The starting design is a 118-residue nanobody set against small ribosomal subunit protein uS7 from Gammaproteobacteria. All structures and binding effects described here come from computed models of the complex, not from measurement.

Target: MPRRRVVAKREVLPDPKFHNIGLAKFINVIMKDGKKSVAEKITYGALDSVANSKGTDGLEAFQKAIENISPMVEVKSRRVGGATYQVPVEVRPERRIALAMRWLVEASRKRGEKSMGMRLAGEIADAFENKGTAVKKKEDTHRMAEANKAFSHFRF

Starting nanobody: EVQLQASGGGLVQPGGSLRLSCAASGIILRDWVVSWYRQAPGKQREVVATITRLGRTYYQDSVEGRFTISRDMAKNTVYLQMNSLKPEDTAVYFCNAQNWDYLFDYYWGQGTQVTVSS

Computed backbone of the complex, before any changes:
């Protein structure tokens, strides 16, 4: 009997503090082992820290940070005539946000601050100013796509 | 073009009632999560009430039991019924719409002033 994994298009419920769908999705991305309350505490603490340090609304800073991290293009490997090419493709809107959230979490975890909340706050603050490791990942992805633009006609 | 128009604010005595309306054009609110936010002078904007695409409702603790969010899909409008108003409810009220498939489809209406004078 196959392990049942329900992949349903269920309504993503707004987060309990800001009632924001994007933030709710992010909380799910940063969550480990189903510990949603821990992920919420980390996320809300980071937003409060960014709001205090930048003098702006924490949710708006988060949304700007995600926008700055979101890639517009990426490369995919394609076989054409027995050869493999890195082919630029446009990133679909849903994937742009998913990649941005993933890169934000990954970049945050690599930071040196003492807690995950402080690490996340630092990366959001950097990304808000179009800086930091997550934004650099976006920039590197775009650079790869530009370097391979000659192969655009091999898109899937 | 997406527009959200909030209306129904005004001056009311403590204990009074107001009904705010958020009428939408350019989108069909049935497919959107709609929230009311408020911002008092010198304070950060805070969420007050939310109605989801499936009609589930959420409220800030300080307004639960006094405020009711609802919608009329024929009029493409979301309402906030505010009863038992207190001076602490004085703020500019904004409506917000989000589509759960897209983070960047996130629109604000113009604010409507609610003043509860003691």
């Amino acid at each position: 009997m196959p392990r049942r994994r329900v992949v349903a298009k269920r309504e993503v419920l707004p987060d309990p503090k800001f009632h924001n769908i994007g933030l709710a999705k992010f909380i799910n991305v940063i969550m480990k082992d189903g510990k949603k309350s821990v992920a919420e505490k980390i996320t809300y603490g980071a937003l409060d820290s960014v709001a205090n340090s930048k003098g702006t609304d924490g949710l708006e800073a988060f949304q700007k940070a995600i926008e700055n991290i979101s890639p517009m293009v990426e490369v995919k490997s394609r076989r054409v005539g027995g050869a493999t090419y890195q082919v630029p493709v446009e990133v679909r809107p849903e994937r742009r946000i998913a990649l941005a959230m993933r890169w934000l979490v990954e970049a945050s975890r690599k930071r040196g601050e003492k807690s995950m909340g402080m690490r996340l706050a630092g990366e959001i603050a950097d990304a808000f100013e179009n800086k930091g490791t997550a934004v650099k990942k976006k920039e590197d992805t775009h650079r790869m796509a530009e370097a391979n633009k000659a192969f655009s006609h091999f898109r899937f | 073009e997406v527009q959200l128009q909030a209306s129904g604010g005004g001056l009311v005595q403590p204990g009074g009632s107001l009904r705010l309306s958020c009428a939408a054009s350019g989108i069909i609110l049935r497919d959107w999560v709609v929230s009311w936010y408020r911002q008092a002078p010198g304070k950060q904007r805070e969420v007050v009430a939310t109605i989801t695409r499936l009609g589930r409702t959420y409220y800030q603790d300080s307004v639960e039991g006094r405020f009711t969010i609802s919608r009329d899909m024929a009029k493409n409008t979301v309402y906030l019924q505010m009863n038992s108003l207190k001076p602490e409810d004085t703020a500019v009220y904004f409506c917000n719409a989000q589509n759960w498939d897209y983070l960047f489809d996130y629109y604000w209406g113009q604010g409507t002033q609610v003043t509860v004078s003691s």

Numbering is sequential along each chain, with no antibody scheme. The nanobody covers a target loop (K9 to N20) and adjoining helices. In CDR2, T52 and L54 meet target E11. In CDR3, Q98 hydrogen-bonds to the target backbone, W100 lies along the loop, and Y102, L103 and F104 rest on the helices. Each design is compared with its parent, the best design so far.

## Design 1: N99S, W100E, Y102I

In CDR3, N99 has no steady contact, W100 packs on target R10, E11, V12 and I21, and Y102 on target P93. Changing all three is predicted to be beneficial, and this design becomes the parent. The pose shifts and binder Q98 reaches target N20. Yet S99 and I102 hold no steady contacts, and E100 sits near the like-charged target E11, so the contacts do not explain the gain.

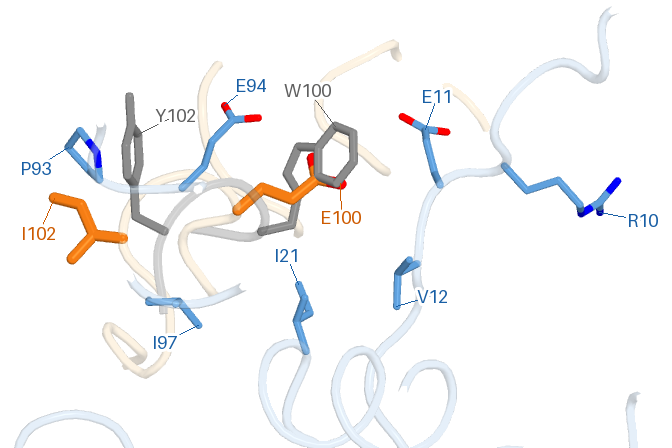
W100E and Y102I with target R10, E11, V12, I21 and P93; old side chains are gray, new ones orange and target residues blue. Dashes in these pictures mark polar contacts in a single prediction; the discussion ignores those that don't recur across predictions.

## Design 2: R56K, Y58M

In CDR2, R56 grazes target E11 and Y58 rests on target L13. The new pair is superior by the score and is carried forward. The pose shifts again: K56 takes over L13, and M58 packs on target P14 and H19. Binder T50 hydrogen-bonds to H19, though some contacts elsewhere lapse. Flexible methionine may help CDR2 settle against the loop, but neither change is tested alone.

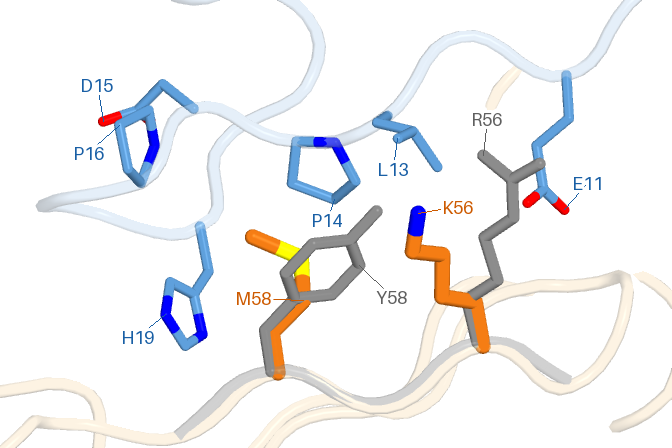
Y58M and R56K near target L13, P14 and H19, with the old binder laid onto the new pose.

## Design 3: R53A, L54G, Y59H

The backbones of R53 and L54 hydrogen-bond to target E11, which L54 also packs against, while Y59 only brushes target H19. The result is a large predicted loss, and the parent stays. No reliable pose emerges. Trimming the side chains and adding a flexible glycine could loosen the turn that holds E11, although Y59H may contribute.

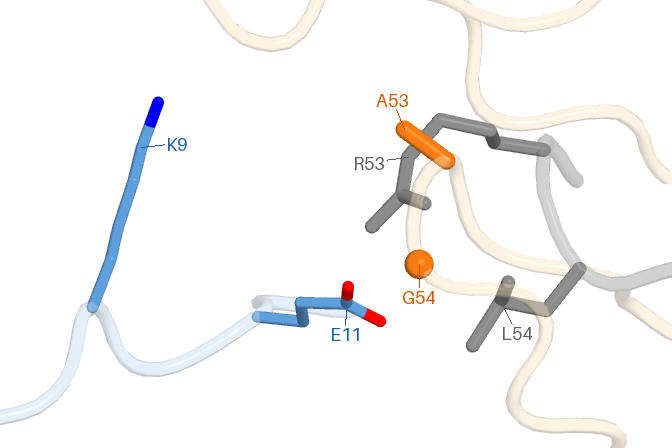
R53A and L54G beside target K9 and E11.

## Design 4: L54R

Here L54, with its packing and backbone bond to target E11, is changed alone. Arginine is strongly disfavored by the calculation and is dropped. It still packs on E11, but the backbone bond disappears and no salt bridge replaces it. Target K9 and R10 are close, as is binder R53, so more positive charge may be unwelcome despite the nearby glutamate.

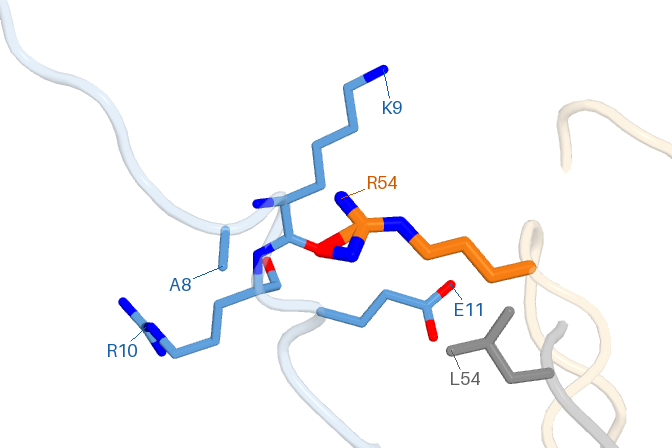
L54R among target A8, K9, R10 and E11.

## Design 5: L103P

L103 in CDR3 lies on target G22, K25 and I97. Proline is predicted to boost binding and joins the parent. It keeps G22 and I97 and trades K25 for target M101. Binder E100 also leaves target I21 to pack on E11 and V12, hydrogen-bonding to the V12 backbone. Proline restricts backbone rotation, so it may hold CDR3 in a useful shape while still offering a nonpolar surface.

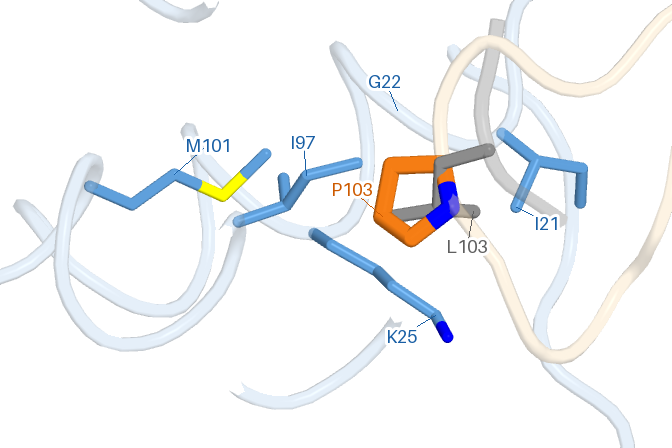
L103P against target G22, K25, I97 and M101.

## Design 6: K56I, P103Y

K56 packs on target L13, and P103 on target G22, I97 and M101. This design is far inferior by the score and is set aside. I56 hardly reaches L13, Y103 retains only I97, and binder D101 loses its backbone bond to target K25. Tyrosine may be too bulky here and branched isoleucine too short, but their effects cannot be separated.

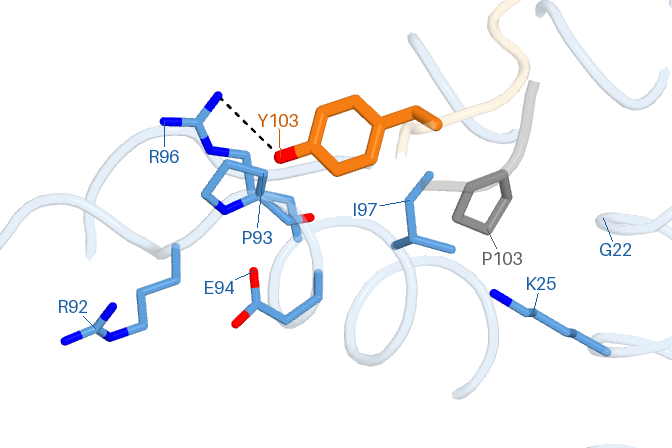
P103Y with target G22, K25, P93 and I97.

## Design 7: R53Y, E100Y, P103D

R53 bonds through its backbone to target E11 and lies near the like-charged K9. E100 forms a salt bridge with that lysine and contacts target E11, V12 and K25, while P103 covers target G22, I97 and M101. Together the changes are predicted to diminish binding sharply, so none is kept. Y53 packs on target R10, and Y100 on R10 and I21. D103 gains a salt bridge to K25, but binder L54 and D101 lose backbone bonds. A new charge pair probably cannot repay the disturbance to both loops.

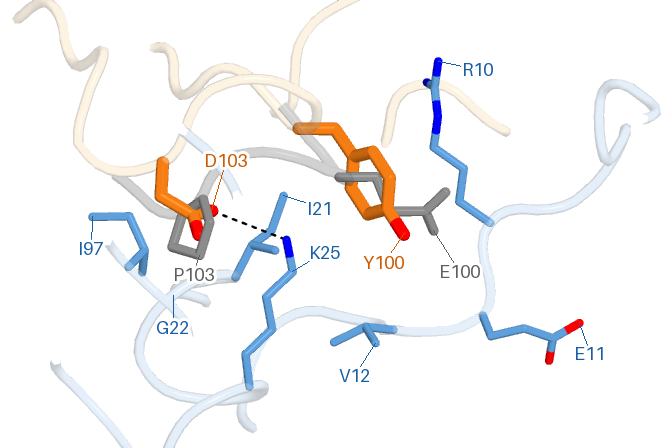
E100Y and P103D near target R10, I21, K25 and I97.

## Design 8: K56R, M58L

K56 touches target L13, and M58 touches target P14 and H19. These swaps are predicted to be neutral, leaving the parent in place. R56 still packs on L13, and L58 keeps P14 without H19. Similar chemistry seems sufficient: arginine, like lysine, has a long carbon stem to lay against a leucine.

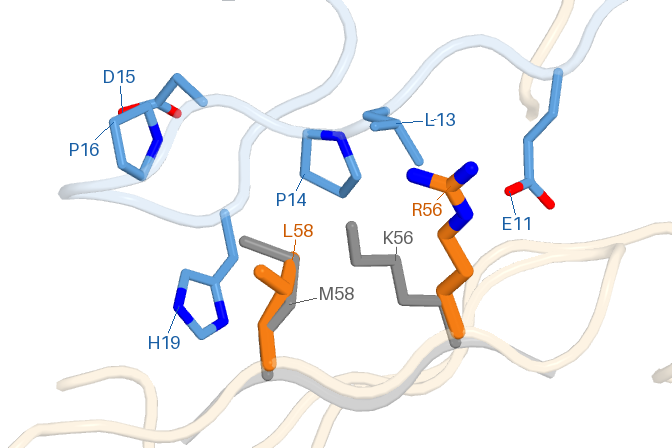
M58L and K56R alongside target L13, P14 and H19.

## Design 9: Q98K

Q98 hydrogen-bonds to the backbone of target H19 and I21 and packs on I21. Lysine brings a large predicted loss and is not retained. It merely skims this stretch, and binder E100 loses its hold on target E11 and V12. A glutamine amide can both donate and accept hydrogen bonds, whereas lysine only donates, which likely makes it a poor match for this backbone.

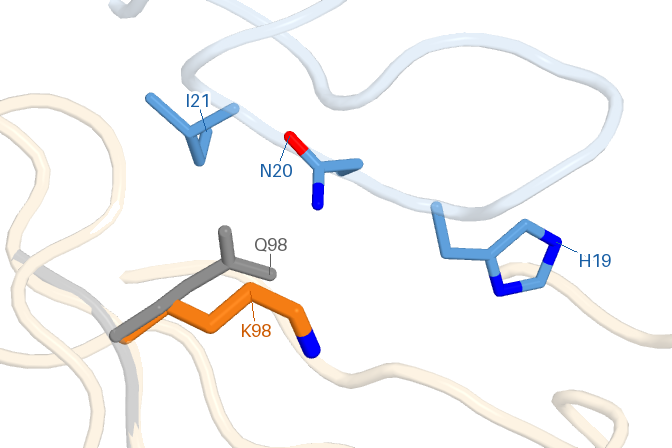
Q98K next to target H19, N20 and I21.

## Design 10: T52E, P103A

T52 hydrogen-bonds to target E11 and packs on P14, while P103 sits on target G22, I97 and M101. The calculation heavily disfavors the pair, and the parent is unchanged. The model finds no dependable placement for the nanobody. Glutamate could repel E11, and alanine gives up proline's rigidity; either or both may be responsible.

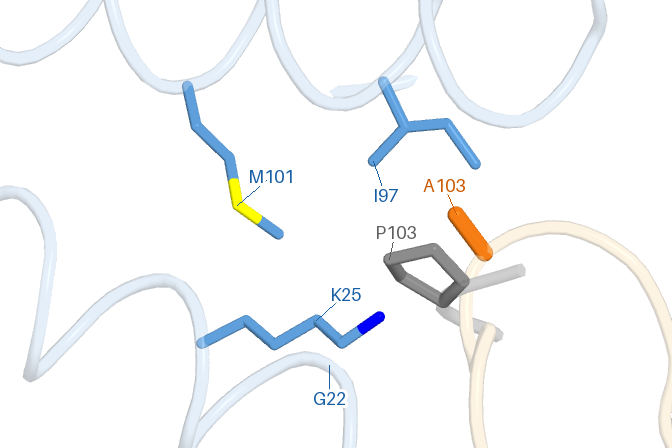
P103A with target G22, I97 and M101, the variant laid onto the earlier design's pose.

## Design 11: Y106Q

Y106 in CDR3 hydrogen-bonds to target N20 and Q63 and packs on Q63. The predicted effect of glutamine is neutral, so tyrosine stays. Q106 makes only glancing contact with Q63. The lost bonds apparently contribute little, perhaps because water can satisfy these polar groups equally well.

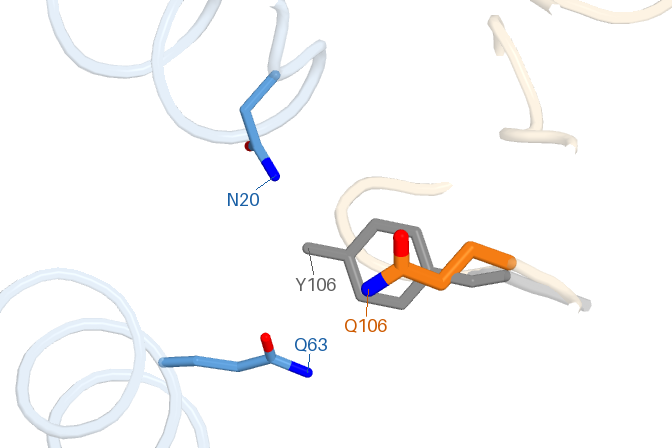
Y106Q near target N20 and Q63.

## Design 12: M58R, I102L, F104M

M58 packs on target P14 and H19, I102 grazes target P93, E94 and I97, and F104 spreads over target G22, F62, Q63, I66 and M101. The combination is predicted to be highly deleterious and is discarded. R58 bonds to the backbone of target P14 and D15, L102 packs on P93 and E94, and M104 on Q63, I66 and I97. Meanwhile, binder E100 loses packing and D101 its bond to target K25. The new contacts may come at the expense of CDR3's fit, with no single change clearly responsible.

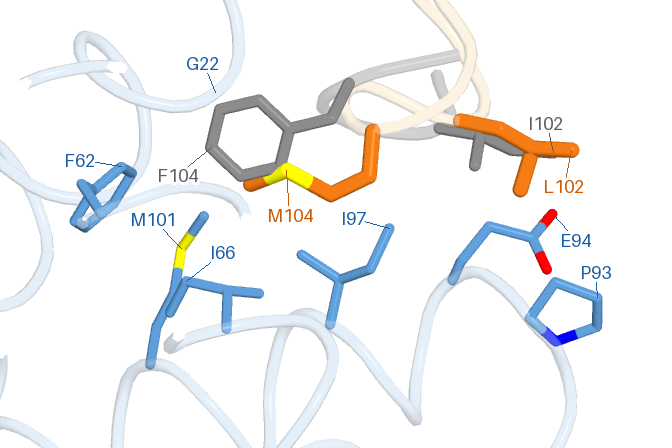
F104M and I102L facing target F62, I66, P93, E94 and I97.

## Design 13: I102L, P103L, F104Q

These neighbors face the target helices: I102 lightly at P93, P103 at G22, I97 and M101, and F104 around F62 and I66. Replacing them yields a steep predicted loss, and the parent stands. L102 remains marginal, L103 packs broadly, and Q104 touches only I97. Binder D101 again loses its bond to target K25. Undoing the favored proline and putting a polar amide on a hydrophobic patch are both plausible costs.

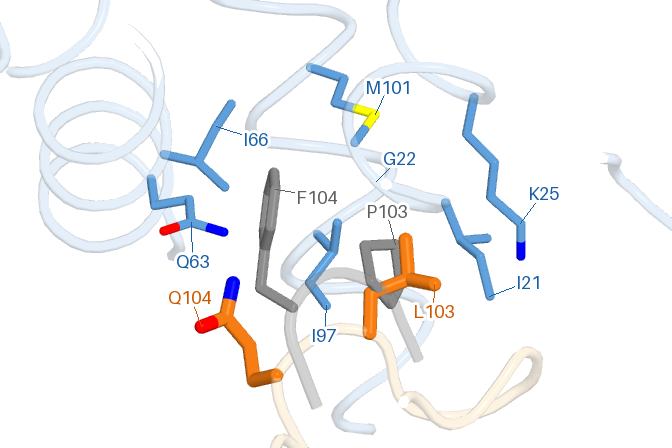
F104Q and P103L by target G22, K25, I66 and I97.

## Design 14: E100Y, F104L

E100 pairs with target K9 and packs on V12, but lies against the like-charged E11. F104 covers the patch around target F62 and I66. This design is favored by the calculation and becomes the parent. Y100 packs on target E11, V12, I21 and K25 and preserves the hydrogen bonds to V12 and K25. L104 contacts target Q63, I66, E67 and I97. Removing repulsion and adding packing may outweigh the lost salt bridge, though the credit is shared. E100Y also appears in design 7, so a change's companions matter.

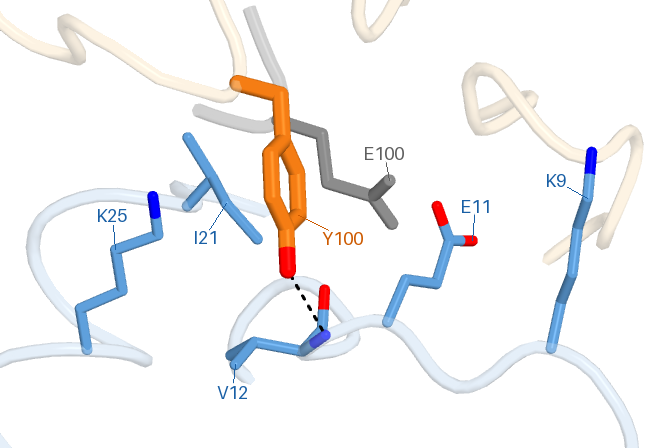
E100Y with target K9, E11, V12, I21 and K25.

## Design 15: S99M

S99 in CDR3 scarcely touches target I21. Methionine is predicted to diminish binding and is not adopted. It finds no steady target contact, although binder V33 regains packing on I21. The contacts do not account for the loss.

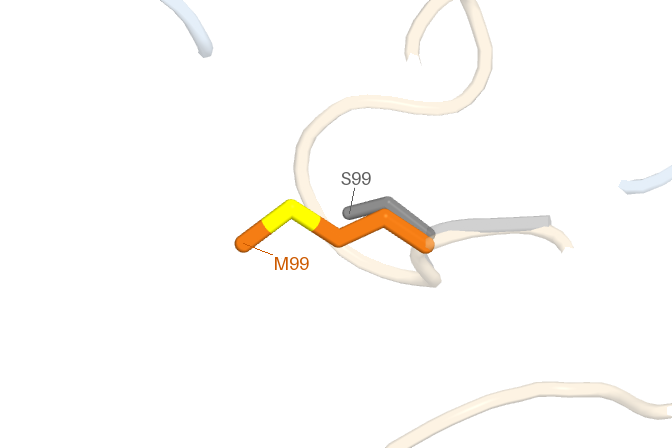
S99M, with no target residue close enough to be drawn.

## What the target wants

The best design is design 14, far superior to the start by the score and with a confidently predicted interface. It carries R56K, Y58M, N99S, W100Y, Y102I, L103P and F104L.

Final nanobody: EVQLQASGGGLVQPGGSLRLSCAASGIILRDWVVSWYRQAPGKQREVVATITRLGKTMYQDSVEGRFTISRDMAKNTVYLQMNSLKPEDTAVYFCNAQSYDIPLDYYWGQGTQVTVSS

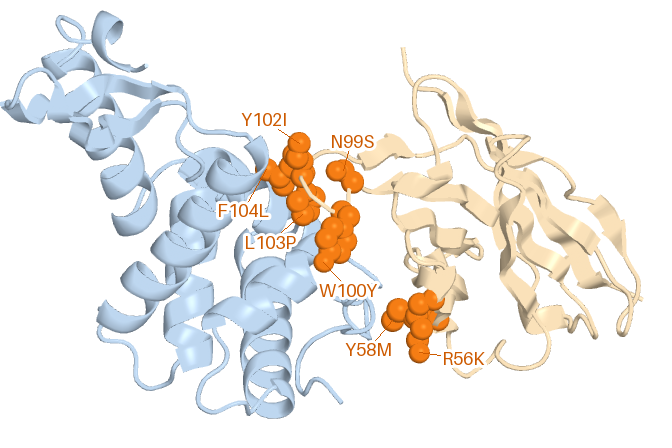
The final complex, with the target pale blue, the binder pale orange and side chains that differ from the start as orange spheres.

Along the target loop, the predictions favor hydrogen bonds backed by close packing. Binder T52 and R53 engage target E11, with leucine beside them at 54, and T50 bonds to target H19. A long side chain at binder position 56 and methionine or leucine at 58 cover target L13 and P14. Glutamine at 98 anchors the target backbone near I21, and tyrosine at 100 spans the loop and helix.

On the helices, the predictions favor compact nonpolar residues: isoleucine at binder position 102, proline at 103 and leucine at 104, against target G22, I66, P93 and I97. Position 106 tolerates glutamine in place of tyrosine.

The clearest changes to avoid, each disfavored alone, are arginine at binder position 54, lysine at 98 and methionine at 99. Acid at 52, a trimmed turn at 53 and 54, a polar residue at 104 and replacing the proline at 103 are also suspect, though their predicted losses all come in combination with other changes.